Minibinder design against a VOC domain-containing protein from Chloroflexota

Target sequence: MTMEGRMAETFLNAATTFLVTDVERTIEWYERVLGFEVATTMRGHGPGQDDDVDDEHEHTGPVVFAIIQRGDIAIMLAATTEPIRPNRDFPGASEAIDLYVWMGEPQDVADLHDSCEQRGVPVLRPLAETFYEMVEFGIADCDGRLIVFGA

Starting binder: SEKRKLRQQVQAALQQLIWLLEEAYSNGEDNSRYELKFIFTVEDEDGEDTKRTYTFYFTIKNNDDFDEQLEEAEEKLNKAMEKMLEEVD

Modelled complex:
């Protein structure tokens, strides 16, 4: 009985994958604007390269995959050549979000909002107190995805 | 925990590597090289967080057995993961 009531939750965390046209640009944007840190990169080298290379800097190719994270939030970034289509760009879905981030305190949400405004980040949902007693705001990321923050 | 995050990073990287190997093999690509980098946090002697980086390279050779290349990549990743996990408290 008591031990069954102490069983840990088996679903621990989740991560999503954003398809992006420029993985390195996306890393830089999330680092600068939202304080994410890069955890993993996978970089390709151009065709025709071999192991006998004297200048490695000239053979560096683009990053094709990355994992960025902050706290318990992780986002996988994978390169695509296709145009990006945020959820809100689908017909009938103008309020759809791509990511909701729960923050620790309402003041943390307000501080992030003010930082985003100061940087000129498009604010798609103004900072507001909701009927259900949360403070929320939403921004567009570098590809136009709606990201909402609340506490 | 940091150990759990690291295992998740390695597992995600393996899945992406498998996808890249399948794409390269299907497209007839040969000698394509990839740099895979893991960046993780460890606690130093003073209790301060510091970053560690593990990097390895993988080359896709279309003239080699695909299963053998995959097994080599998996073995390298598992060894790297075990070493990285020993550094994380």
């Amino acid at each position: 009985m008591t031990m069954e009531g102490r069983m840990a939750e088996t679903f621990l965390n989740a991560a999503t994958t954003f398809l992006v046209t420029d993985v390195e640009r996306t890393i830089e944007w999330y680092e600068r604007v939202l304080g994410f840190e890069v955890a993993t990169t996978m970089r390709g080298h151009g065709p025709g390269q071999d192991d006998d290379v004297d200048d490695e800097h000239e053979h560096t190719g683009p990053v094709v995959f990355a994992i960025i994270q902050r706290g318990d939030i992780a986002i996988m970034l994978a390169a695509t050549t296709e145009p990006i289509r945020p959820n809100r760009d689908f017909p009938g879905a103008s309020e759809a979000i791509d990511l909701y981030v729960w923050m620790g305190e309402p003041q943390d949400v307000a501080d992030l909002h003010d930082s985003c405004e100061q940087r000129g980040v498009p604010v798609l949902r103004p900072l507001a107190e909701t009927f259900y007693e949360m403070v929320e705001f939403g921004i567009a990321d570098c590809d136009g995805r709606l990201i909402v923050f609340g506490a | 925990s940091e150990k759990r995050k690291l295992r998740q990073q390695v597992q995600a990287a393996l899945q992406q590597l498998i996808w890249l190997l399948e794409e390269a093999y299907s497209n007839g690509e040969d000698n394509s090289r990839y740099e895979l980098k893991f960046i993780f946090t460890v606690e130093d002697e003073d209790g301060e967080d510091t970053k560690r980086t593990y990097t390895f390279y993988f080359t896709i050779k279309n003239n080699d057995d695909f299963d053998e290349q995959l097994e080599e990549a998996e073995e390298k990743l598992n060894k790297a993961m075990e070493k990285m996990l020993e550094e994380v408290d």

The site centres on target strand E37–H45, flanked by nonpolar V64, F65 and I67 and an acid-rich loop, D50–H59. The binder's first strand pairs with the target strand, backbone to backbone, while its first helix lies over target A39, M42, F65 and I67. All structures and binding changes here come from a computational model judging predicted interfaces, not from measurement.

Round 1. L36->F is expected to hurt. Both side chains rest on target M42 from the binder's first strand, and binder E35 and Y57 even gain contacts with the target loop. The contacts do not explain the decline, though the ring may be too bulky here.

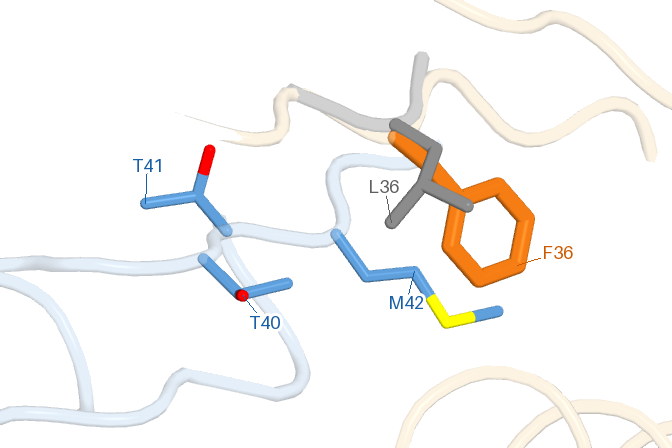
L36->F near target T40, T41 and M42, with the old side chain gray, the new one orange and target residues blue. Each close-up shows one of several predicted models, with close polar atoms joined by dashes; the description keeps to bonds found in a majority of the models.

Round 2. E35->D underperforms in silico. Binder E35 pairs with target R43 through the backbone, but the variant cannot be placed reliably. Aspartate keeps the charge, so its shorter reach or weaker preference for strands may be responsible.

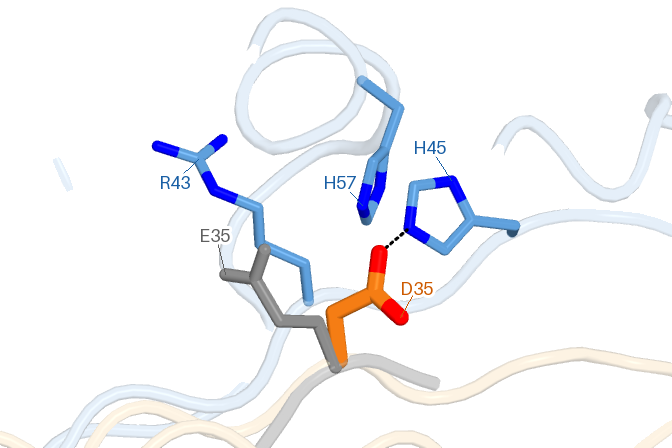
E35->D near target R43, H45 and H57.

Round 3. With E35->F, the modelled interface deteriorates sharply, and no dependable binding mode emerges. Phenylalanine suits strands, but it probably complements the positive target R43 less well than an acid does.

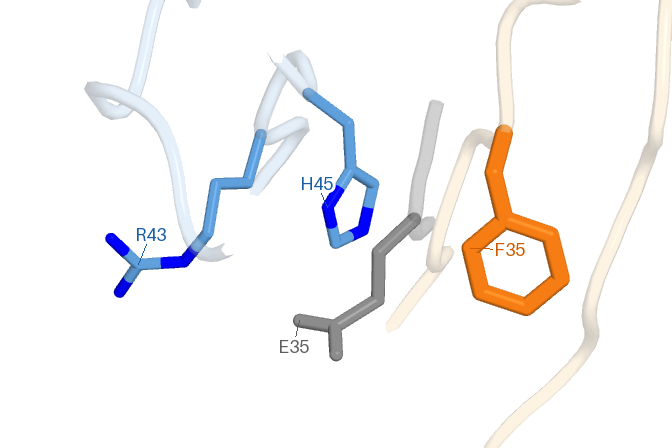
E35->F near target R43 and H45, with the variant laid onto the earlier design's pose.

Round 4. Q16->V + Y34->S is expected to hurt. Binder V16 keeps glutamine's contacts with target M42 and F65. Binder Y34 lay against target M42 and G44, whereas serine only grazes the target, and binder R33 loses its backbone bond to target H45. Losing the ring may loosen this end of the strand, though neither mutation is tested alone.

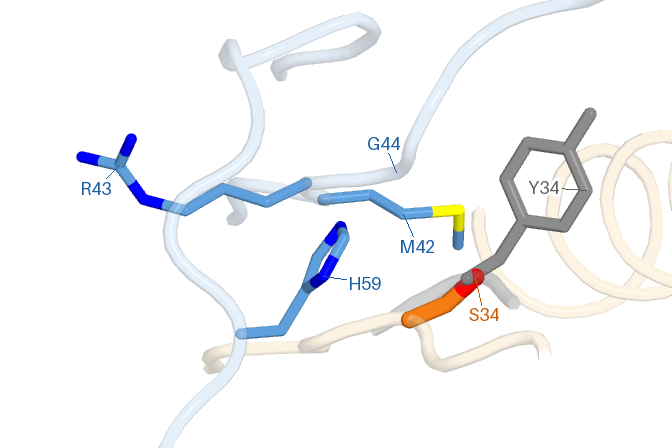
Y34->S near target M42, R43, G44 and H59.

Round 5. A13->S + R33->N + E35->D underperforms badly in silico, leaving the binder's placement uncertain. Binder A13 only brushed target M42, but R33 formed a salt bridge with target D51 that asparagine cannot make. E35->D is already unfavorable alone, and the other two may add to the damage.

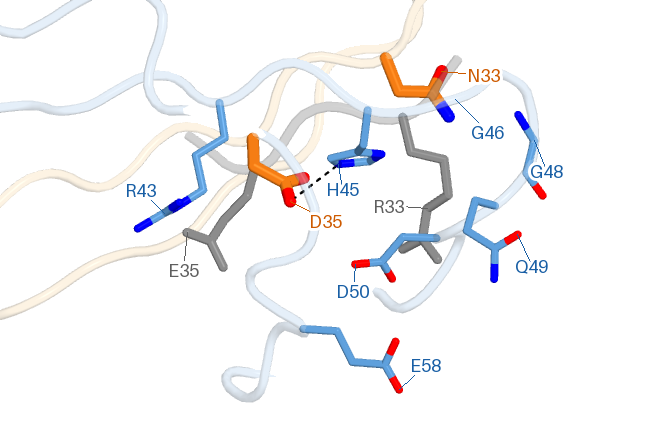
R33->N + E35->D near target R43, H45, D50 and E58.

Round 6. L36->E + I39->D is expected to hurt greatly, and the model finds no convincing complex. The original binder residues lay against target M42 and A39, respectively. Acids at these nonpolar contacts would probably give up water without finding a partner charge.

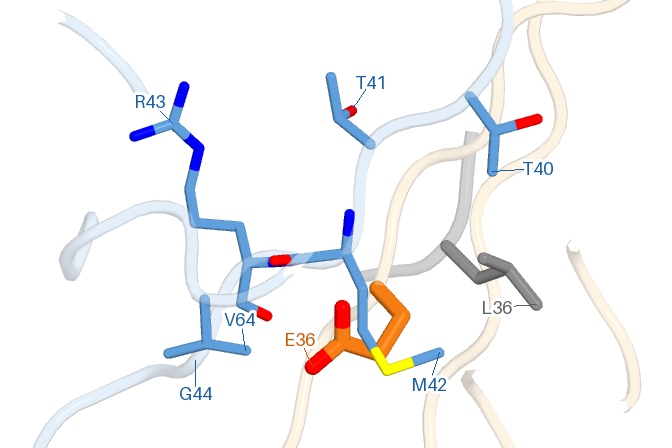
L36->E near target T40–G44 and V64, with the variant laid onto the earlier design's pose.

Round 7. After L36->D + I39->M, the modelled interface deteriorates severely, again with no reliable placement. Methionine keeps binder position 39 nonpolar, which makes the acid facing target M42 the likelier cause, although the two are not separated.

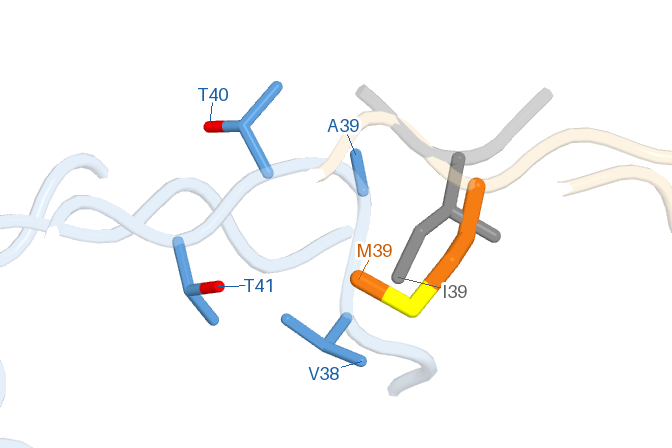
I39->M near target V38, A39, T40 and T41.

Round 8. L36->K underperforms by a wide margin in silico. Leucine's contact with target M42 gives way to an uncertain binding mode. Together with the acidic variants, this suggests that binder position 36 tolerates neither charge.

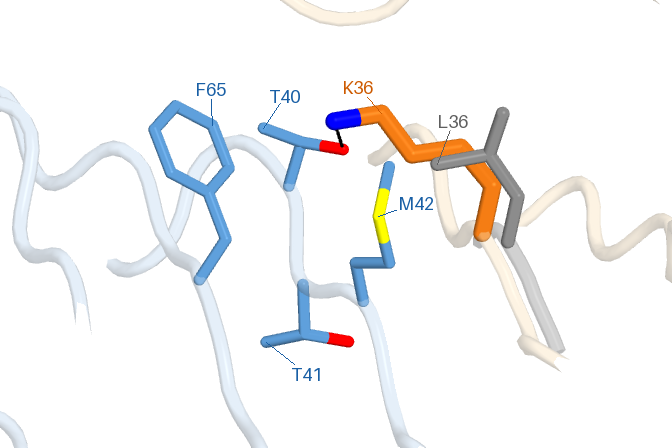
L36->K near target T40, T41, M42 and F65.

Round 9. R33->E + K37->H + Y57->E is expected to hurt heavily, and no trustworthy complex forms in the model. Binder R33 bridged to target D51, K37 paired with target T41, and Y57 had no consistent contact. New acids near the acid-rich loop plausibly cause repulsion, but the blame cannot be divided.

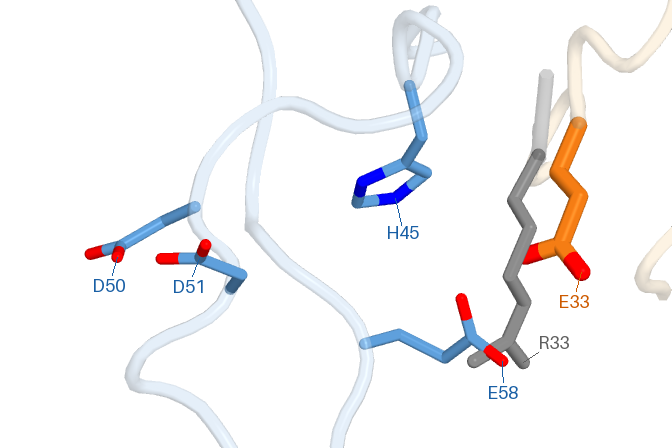
R33->E near target H45, D50, D51 and E58.

Round 10. R33->Y outperforms the starting design in silico and becomes the running best. Tyrosine gives up the salt bridge to target D51, keeps the backbone bond and side-chain contact with H45, and adds contact with H59. Binder Y34 also reaches target V64. A ring against the histidines apparently more than replaces the charge.

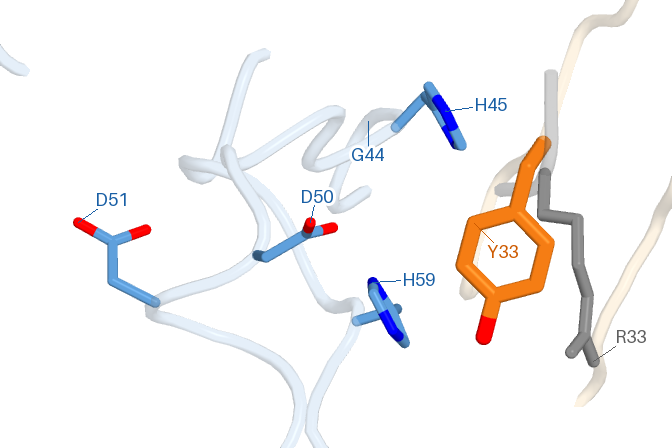
R33->Y near target G44, H45, D50, D51 and H59.

Round 11. With L20->Y + Y33->K + F56->L, the modelled interface improves, and all three are carried forward. Where binder L20 only skimmed target M42 and V64, tyrosine sits against both and hydrogen-bonds to the V64 backbone. Binder K33 loses the pairing with target H45 but restores the D51 salt bridge and bonds to the V53 backbone. Binder position 56 has no lasting target contact either way. The gain belongs to the set.

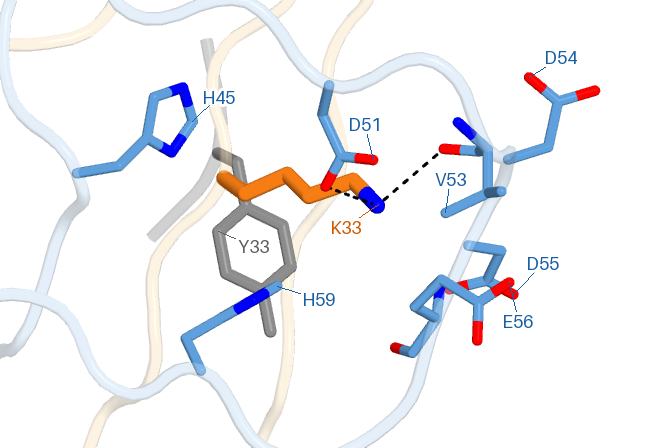
Y33->K near target H45, D51, V53 and H59.

Round 12. Y57->E is expected to hurt substantially. In the running best, this tyrosine on the binder's second strand lies against target E58. Glutamate loses that contact and is probably repelled by the acidic loop. Binder K33 regains its pairing with target H45, but that does not compensate.

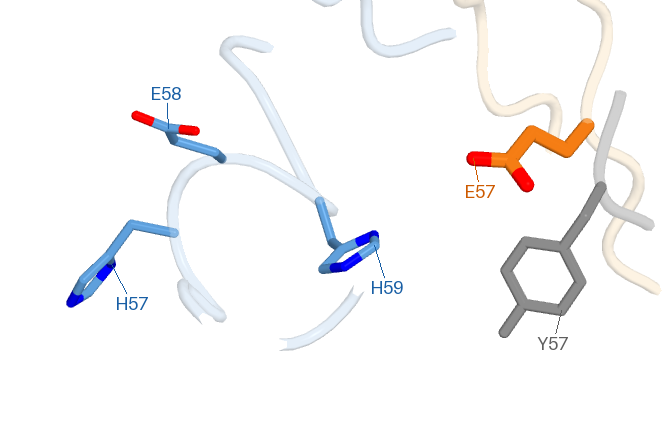
Y57->E near target H57, E58 and H59.

Round 13. E29->S + K61->V underperforms the running best in silico. Both are binder loop positions: E29 touched target P47 and G48, hydrogen-bonding to the G48 backbone, and K61 formed a salt bridge with target D54. Neither shorter replacement holds a contact, suggesting that these peripheral interactions are useful, individually or together.

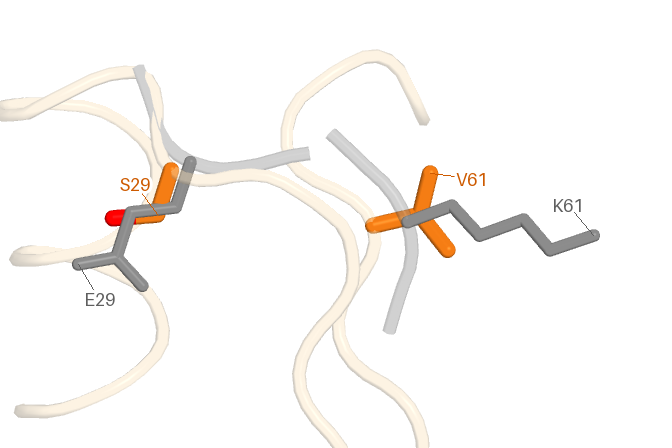
E29->S + K61->V, with the old binder laid onto the new pose and no target residue close enough to draw.

Round 14. The modelled interface deteriorates with F38->M + K51->R. Binder F38 rested on target T40, which methionine hardly reaches. Binder R51 keeps the salt bridge to target E37 and adds a bond to the V38 backbone. The lost ring is the likelier cause, though binder Q8 and Q9 also shift their contacts.

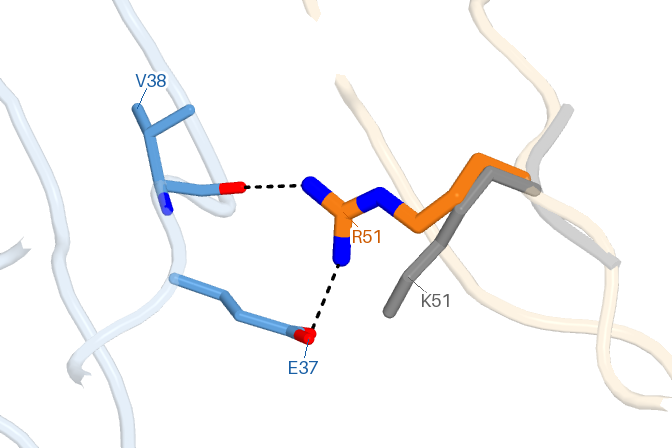
K51->R near target E37 and V38.

Round 15. K5->R + Y20->D makes little difference in silico, and the running best stays. Binder R5 loses lysine's bond to the target G71 backbone, while D20 still touches target M42 but lets go of V64. New contacts from binder K33 and E35 to the target loop may offset this. Either way, Y20 appears dispensable in this combination.

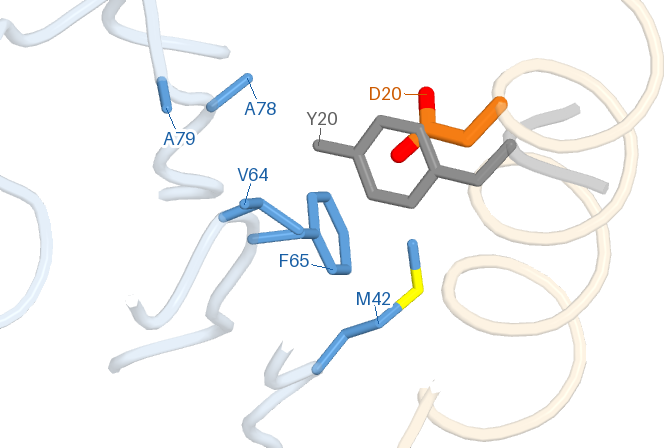
Y20->D near target M42, V64 and F65.

Round 16. Q16->R + K37->E + T55->I is expected to hurt. Binder R16 still lies on target M42 and F65, E37 keeps the backbone pairing with target T41 and adds a hydrogen bond, and I55 just grazes target H59. Binder Q9 loses its bond to target Q69, but the contacts offer no clear explanation. A charge on the nonpolar patch, or a more acidic binder strand, could be costly.

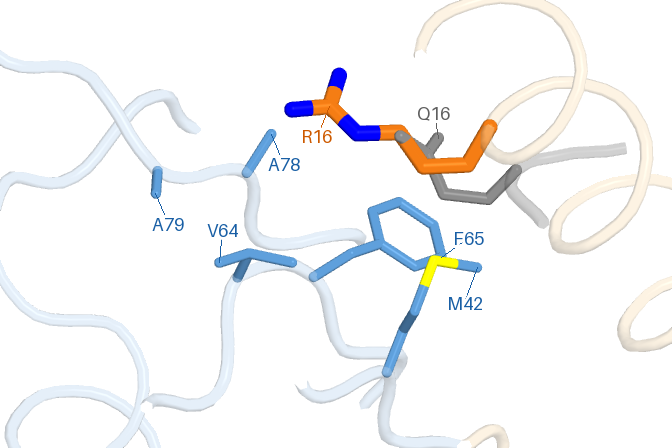
Q16->R near target M42, V64 and F65.

Round 17. Q9->V + L36->V outperforms the running best in silico, and both are kept. On the binder helix, V9 gives up the hydrogen bond to target Q69 but retains A39 and I67 and adds T40. Binder V36 still meets target M42, K33 pairs with target H45 again, and E35 engages target H59. Valine plausibly suits both the nonpolar patch and the strand backbone, though neither mutation is isolated.

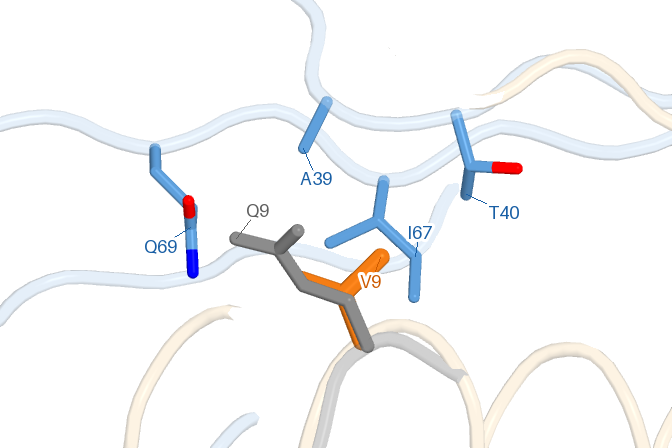
Q9->V near target A39, T40, I67 and Q69.

The round 17 design is the best overall. It carries Q9->V + L20->Y + R33->K + L36->V + F56->L, has a confidently modelled interface and far outperforms the start in silico.

Final binder: SEKRKLRQVVQAALQQLIWYLEEAYSNGEDNSKYEVKFIFTVEDEDGEDTKRTYTLYFTIKNNDDFDEQLEEAEEKLNKAMEKMLEEVD

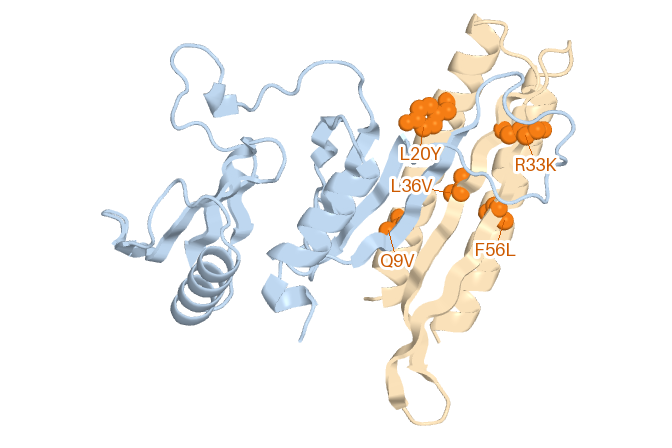
The final complex, with the target pale blue, the binder pale orange and side chains that differ from the start as orange spheres.

The predictions favor a binder whose positions 33, 35, 37 and 39 pair through the backbone with target H45, R43, T41 and A39. Along that strand, they prefer glutamate at 35 beside target R43 and a modest aliphatic side chain at 36 against target M42. Tyrosine or lysine serves at 33, and combined mutations tentatively support keeping the rings at 34 and 38 and isoleucine at 39.

On the binder helix, the best model has valine at 9 over target A39, T40 and I67, glutamine at 16 against F65, and tyrosine at 20 on M42 and V64, though that last position looks flexible. Binder Y57 lies along the target's acidic loop, and binder K5 and K51 meet target D72 and E37.

The predictions disfavor charge or a large ring at binder position 36, aspartate or phenylalanine at 35, and glutamate at 57. Less certainly, they argue against an acid at 33 and against shortening binder E29 and K61 together.